Designing a minibinder for a HEAT repeat protein

The target is a HEAT repeat domain-containing protein from the FCB group.

Target sequence: MTTSTGRSRRVRTLLARFRIPLVLLTLFACQDRSFTADLSSSDTAARIRAIEFLGTQRDRAAITDFLEALQDSVVEVQAKAAWALGMVQAKEAVVPIVAMLSHEEARVRQSASLALLQIEEPEAIEPLKAAILVEQDDWVRQDMEEAIEHLKQFEGESDVGEASFR

Starting binder: DRRELERELRKLERRRENAEETYEWFQFALYLFVQNNGGDAEDDPEYNRIMRIIERYGRKYREASREIRRVERRL

Predicted structure:
Amino acid sequence: MTTSTGRSRRVRTLLARFRIPLVLLTLFACQDRSFTADLSSSDTAARIRAIEFLGTQRDRAAITDFLEALQDSVVEVQAKAAWALGMVQAKEAVVPIVAMLSHEEARVRQSASLALLQIEEPEAIEPLKAAILVEQDDWVRQDMEEAIEHLKQFEGESDVGEASFR
Amino acid sequence: DRRELERELRKLERRRENAEETYEWFQFALYLFVQNNGGDAEDDPEYNRIMRIIERYGRKYREASREIRRVERRL
Repeated sequence: MTTSTGRSRRVRTLLARFRIPLVLLTLFACQDRSFTADLSSSDTAARIRAIEFLGTQRDRAAITDFLEALQDSVVEVQAKAAWALGMVQAKEAVVPIVAMLSHEEARVRQSASLALLQIEEPEAIEPLKAAILVEQDDWVRQDMEEAIEHLKQFEGESDVGEASFR
Repeated sequence: DRRELERELRKLERRRENAEETYEWFQFALYLFVQNNGGDAEDDPEYNRIMRIIERYGRKYREASREIRRVERRL
């Protein structure tokens, strides 16, 4: 079932199935290389676009910048940074993203839940369970529940592997 | 009562917007993942993880859209 041509066929299937907007594809394919500098721009929109671009490229070189963006003064930047850290599966982001599970904005709590699901570190299970007990937004609670169910399949791996970091 | 419905409408509109942004972003992320991982992309657990997020937020978008119409009819 493996083929060297499967990538092109599967991309076409995804485009047909999900109807990804051509505008989004064009914007990211033609984006300026100044995105790394934009991460520290005084312009909020530039920071958001840089996080979005580097996150969707799964650019792990930007992890430190994404971690700094979790402390951005603008809530949307914080949420996008959590998304990007989830996309690149930055294990070093688990602790700060867990702290975002108690954020006052539901959007931030939701982004934190999705990021923890993507990072796949089972150490987030207990914080997620605690967050569910006080979560009043039913959509956020559902996302936290889904994250827990997904993370359970990794619980034994930390105990067996090299992930015992104290 | 009318003020309460208007407040509910604004909450639902924000939920719809967040759901739309989320599923569009993860659709694009899946596209890039498949483009970068070639023929073995569907064997990688990340493919299924991203697909579940896309499907979940697509349903949330449609649910919010239905609820918005119900509230609008009461206004």

Every structure and binding outcome described here is computed rather than measured.

Q: What does A19V+V34T+K60Q do to the starting design, our first reference?

A: Predicted binding is far weaker. In the reference, binder V34 rests against target V11, while binder K60 lies on target W139 and hydrogen bonds to Q142. The variant cannot be placed reliably, so the cause stays open.

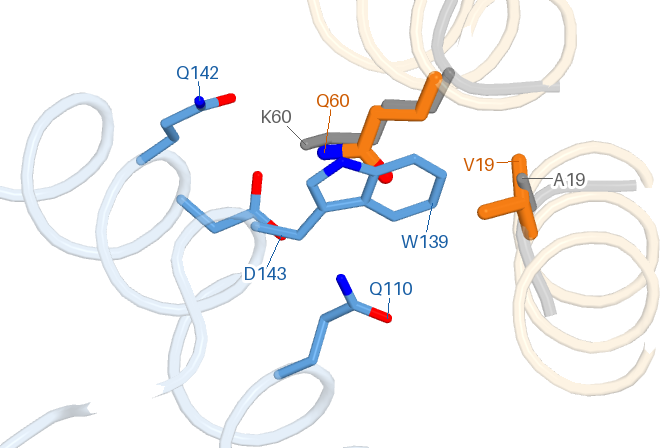
K60Q and A19V overlaid on the reference pose near target W139 and Q142, with old side chains gray, new ones orange and target residues blue. These views use one predicted model apiece and draw its polar contacts as dashes; the text counts only contacts that most of the models share.

Q: How does T22M+W25T+R49N+I53L fare?

A: It ranks worse. Binder W25 originally covers target E52, T56 and W83, while binder R49 and I53 meet the area around target Q118. Disturbing either patch could hurt, but there is no dependable model of the new complex.

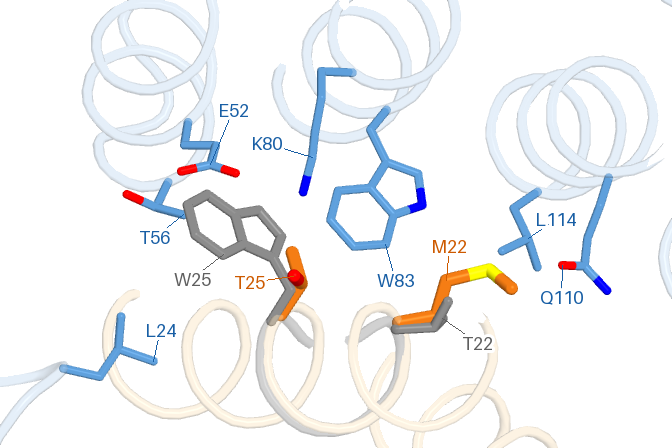
W25T and T22M overlaid on the reference pose near target E52, W83 and L114.

Q: What about A64E alone?

A: Predicted affinity decreases. The binder's small A64 sits against target W139. The new pose is uncertain, but a larger, charged glutamate probably suits that aromatic surface poorly.

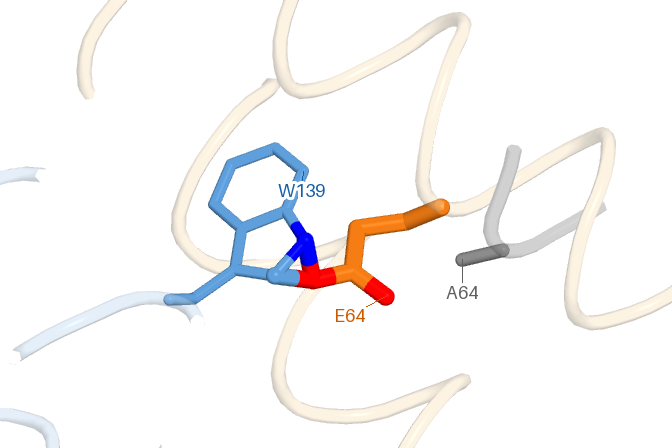
A64E beside target W139.

Q: What follows from E24W+W25Y+A41E?

A: The set is predicted to weaken binding and yields no trustworthy pose. Of these binder positions, only W25 touches the target steadily in the reference, making its replacement a suspect.

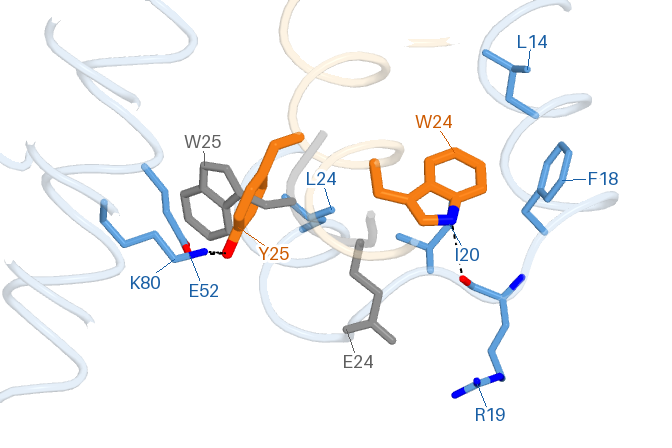
W25Y and E24W near target F18, L24 and E52.

Q: How does Y31K+L32R+R49Y+R52S compare?

A: It ranks far worse, with its placement unresolved. The mutations put charges where binder Y31 and L32 meet target L15, L25 and T56, and remove the binder's arginine beside target E120. Either change could contribute.

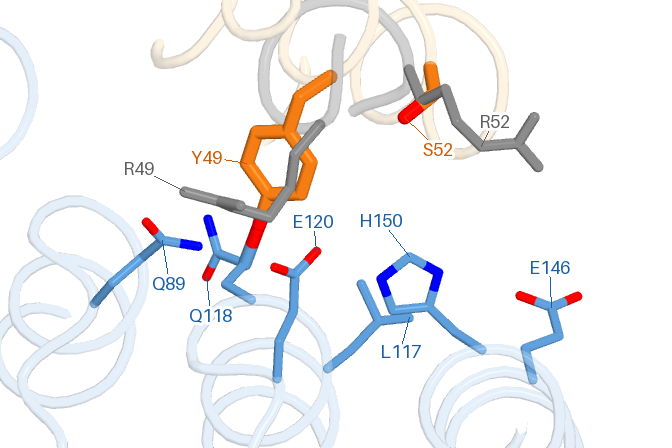
R49Y and R52S near target Q118, E120 and H150.

Q: What happens with I50D?

A: Predicted affinity increases, and this becomes the reference. The isoleucine, on the binder's second helix, has no regular partner. Aspartate forms a salt bridge with target R58 and a hydrogen bond to Q118, so the gain likely comes from giving these polar groups a complementary neighbor.

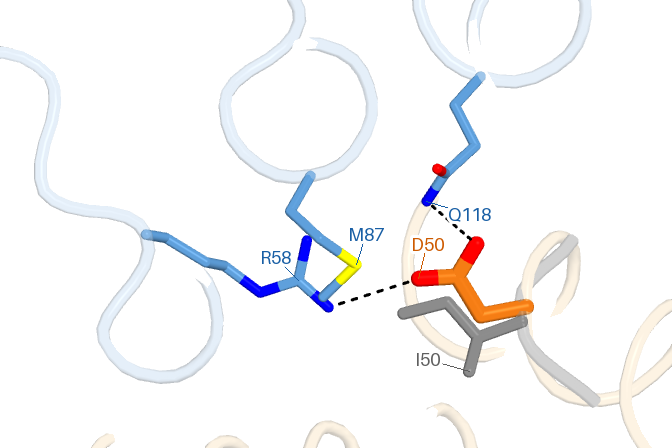
I50D with target R58, M87 and Q118.

Q: What is the effect of R15Q+Y57H?

A: It is predicted to diminish binding sharply. Binder Q15 stays on target W139 but trades salt bridges with D137 and D138 for a hydrogen bond to D137. Binder H57 keeps target L114 but loses the tyrosine's hydrogen bond to D143. Both may loosen the hold on this acidic region.

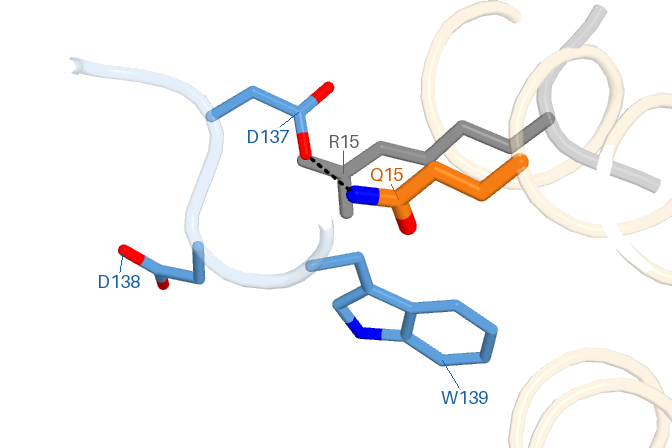
R15Q with target D137, D138 and W139.

Q: Where does F26H+Q27Y land?

A: Predicted binding is stronger, and both mutations carry forward. The binder shifts, and its H26 hydrogen bonds to target W83, where phenylalanine only packed. Binder Y27 nestles against target L14, L15 and F18 and hydrogen bonds to their backbone, whereas glutamine reached F18 and the R19 backbone. Rings with polar groups may suit these sites, though their contributions cannot be separated.

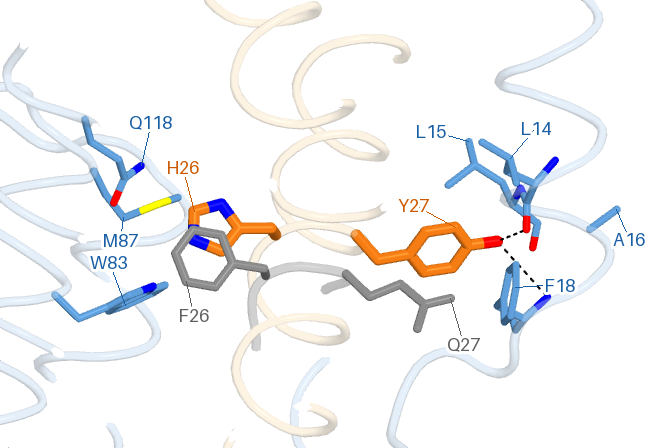
Q27Y and F26H near target L14, L15, F18 and W83.

Q: What does F28Y+D43Y+D50A+Y57M do?

A: It ranks worse. Binder D43 and D50 give up salt bridges to target R7 and R58, and binder M57 cannot replace the hydrogen bond to target D143. Binder Y28 also loses target I20 and F28. Polar and hydrophobic losses plausibly add up.

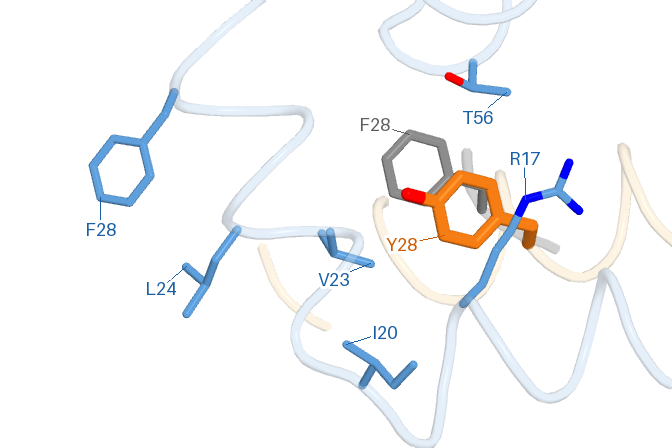
F28Y near target I20, F28 and T56.

Q: And R16L+R49S+E63Q?

A: Predicted affinity decreases steeply. Binder R49 hydrogen bonds to target Q89 and pairs with E120, while the short serine only grazes Q118. Binder positions 16 and 63 make little or no contact either way, so R49S is the likeliest cause.

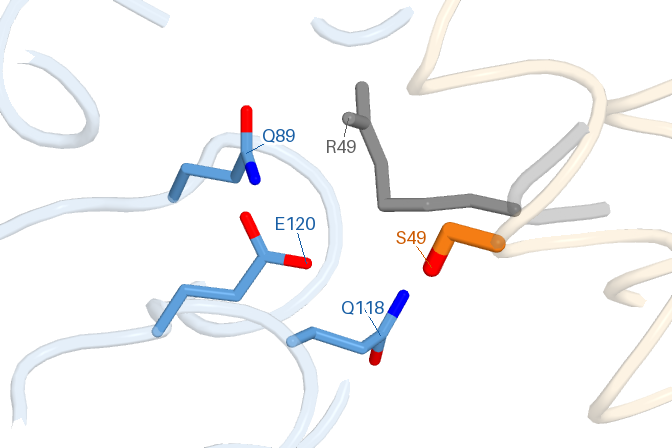
R49S with target Q89, Q118 and E120.

Q: What comes of W25R+H26F+Y27A+D50I?

A: Predicted binding is much weaker. In a shifted pose, binder R25 brings positive charge near target K80, binder A27 lacks the tyrosine's backbone hydrogen bonds, and the two reversions remove the polar links to target W83 and R58. Any of these could matter.

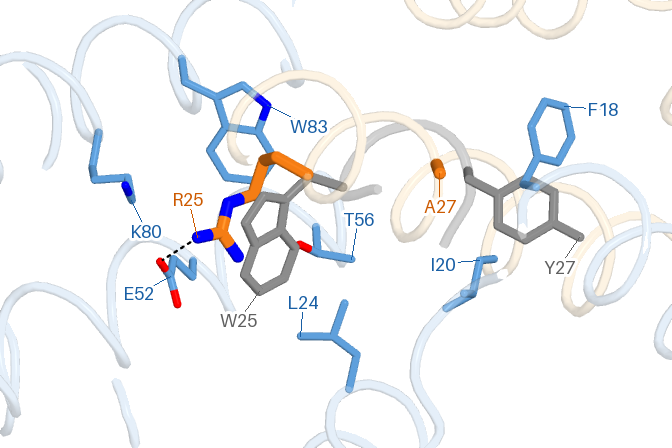
W25R and Y27A near target F18, K80 and W83.

Q: How does Y27V+F28I+Y31K+E46D perform?

A: It ranks about the same, so the reference stays. The binder repositions, with its V27 on target L15 and its I28 on target I20, L25 and T56. Binder K31 hardly engages, while binder D46 preserves the salt bridge to target R58. The tyrosine's backbone bonds appear dispensable in this combination.

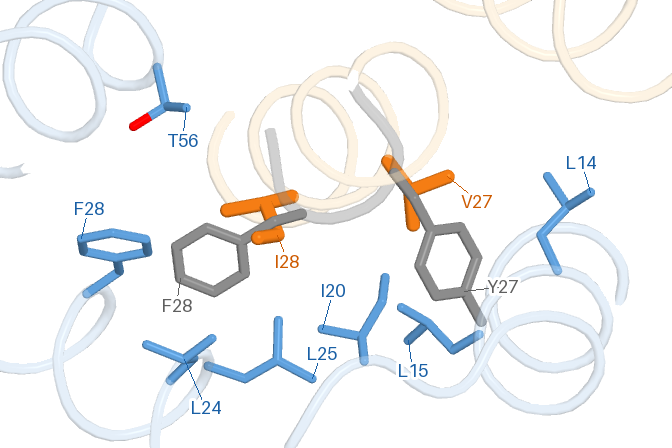
Y27V and F28I near target L15, I20, L25 and T56.

Q: What about R52A by itself?

A: Predicted affinity is essentially unchanged, and the mutation is not kept. Binder R52 loses its hydrogen bond to target H150, suggesting that this contact contributes little.

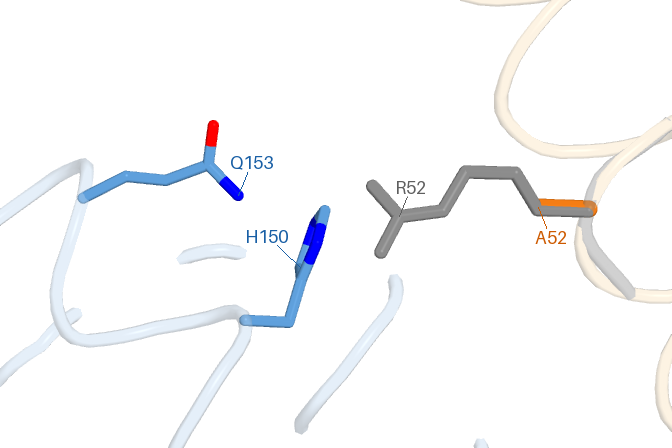
R52A near target H150 and Q153.

Q: What happens with W25V+R56Y+K60R?

A: The set is predicted to boost binding and becomes the reference. Binder Y56 exchanges a salt bridge with target E146 for hydrogen bonds to D143 and the Q142 backbone, while lying against D143 and E146. Binder R60 retains lysine's partners and also bonds to the backbone of target W139. Binder V25 touches less than tryptophan did but keeps target E52 and W83. The added bonds may explain the gain, though no mutation is isolated.

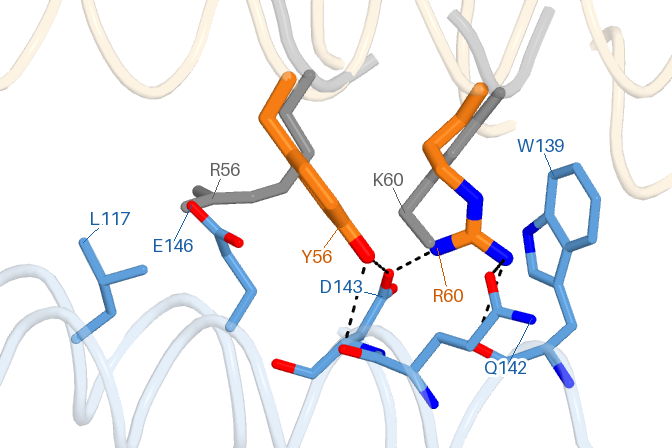
K60R and R56Y with target W139, Q142, D143 and E146.

Q: How does Y23I+R49L+E55V+Y57H fare?

A: Predicted binding is weaker. Binder L49 contacts target Q118 and H150 but cannot pair with E120. Binder H57 loses target D143 and only brushes L114. These losses echo earlier variants and seem more relevant than binder positions 23 and 55, which scarcely meet the target.

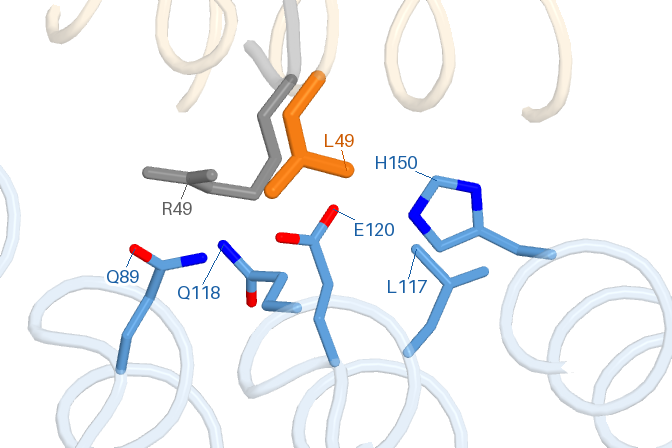
R49L near target Q118, E120 and H150.

Q: What is the effect of R52M+E55Q?

A: Predicted binding holds roughly level, and the reference remains. Binder M52 swaps a salt bridge with target E146 for contact with L117 and stays against H150. Binder position 55 remains unengaged. Again, the arginine looks optional.

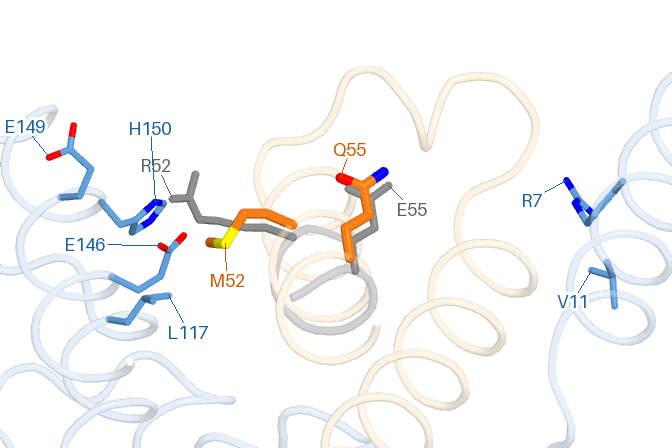
R52M and E55Q near target L117, E146 and H150.

Q: What does K11R+R15H+V25L+L32I do?

A: It is predicted to strengthen binding and is carried forward. Unlike the lysine, binder R11 reaches target D137 and D138, taking over the salt bridges from binder R15. Binder H15 stays on target W139 and hydrogen bonds to Q110 and D137. This handover may explain why losing R15 is tolerated here. Binder L25 keeps valine's partners, and binder I32 settles onto target T56, which leucine only skimmed, so the credit may be shared.

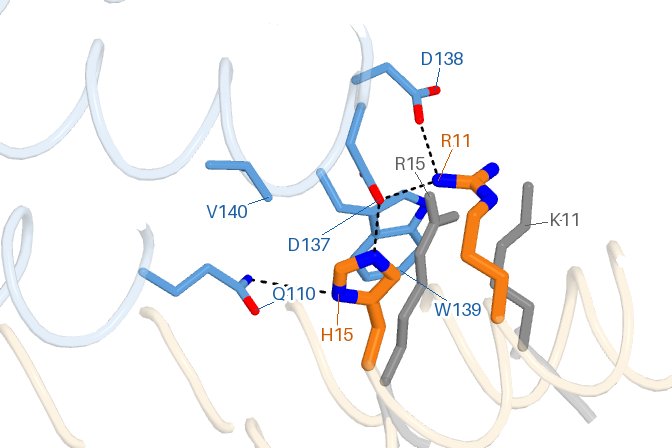
R15H and K11R with target Q110, D137, D138 and W139.

That variant is the best overall, and its confidently modelled complex ranks far better than the start. It carries K11R+R15H+W25L+F26H+Q27Y+L32I+I50D+R56Y+K60R.

Final binder: DRRELERELRRLERHRENAEETYELHYFALYIFVQNNGGDAEDDPEYNRDMRIIEYYGRRYREASREIRRVERRL

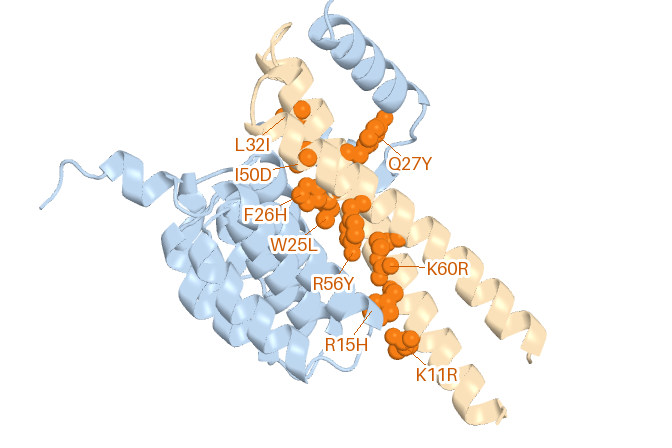
The final complex, with the target pale blue, the binder pale orange and side chains that differ from the start as orange spheres.

For this target, the predictions favor well-placed complementary charges. The clearest case is binder D50 facing target R58, the only gain traced to a single mutation. They also favor binder R49 beside target E120, and an arginine at binder position 11 or 15 reaching target D137 and D138. Around target W139, Q142 and D143, the preferred binder residues are Y56, Y57, R60 and a small A64. Every variant replacing binder R49 or Y57 ranks worse, although each also carries other mutations.

On the binder's first helix, the predictions favor an aliphatic residue at 25 and histidine at 26 against target W83, with hydrophobic or aromatic side chains at binder positions 27, 28 and 32 for the surface around target L15, F28 and T56. Binder position 52 is forgiving. The changes to avoid are glutamate at binder position 64, probably positive charge at 25, and removing the salt bridges to target R58, E120, D137 or D138 without supplying a replacement.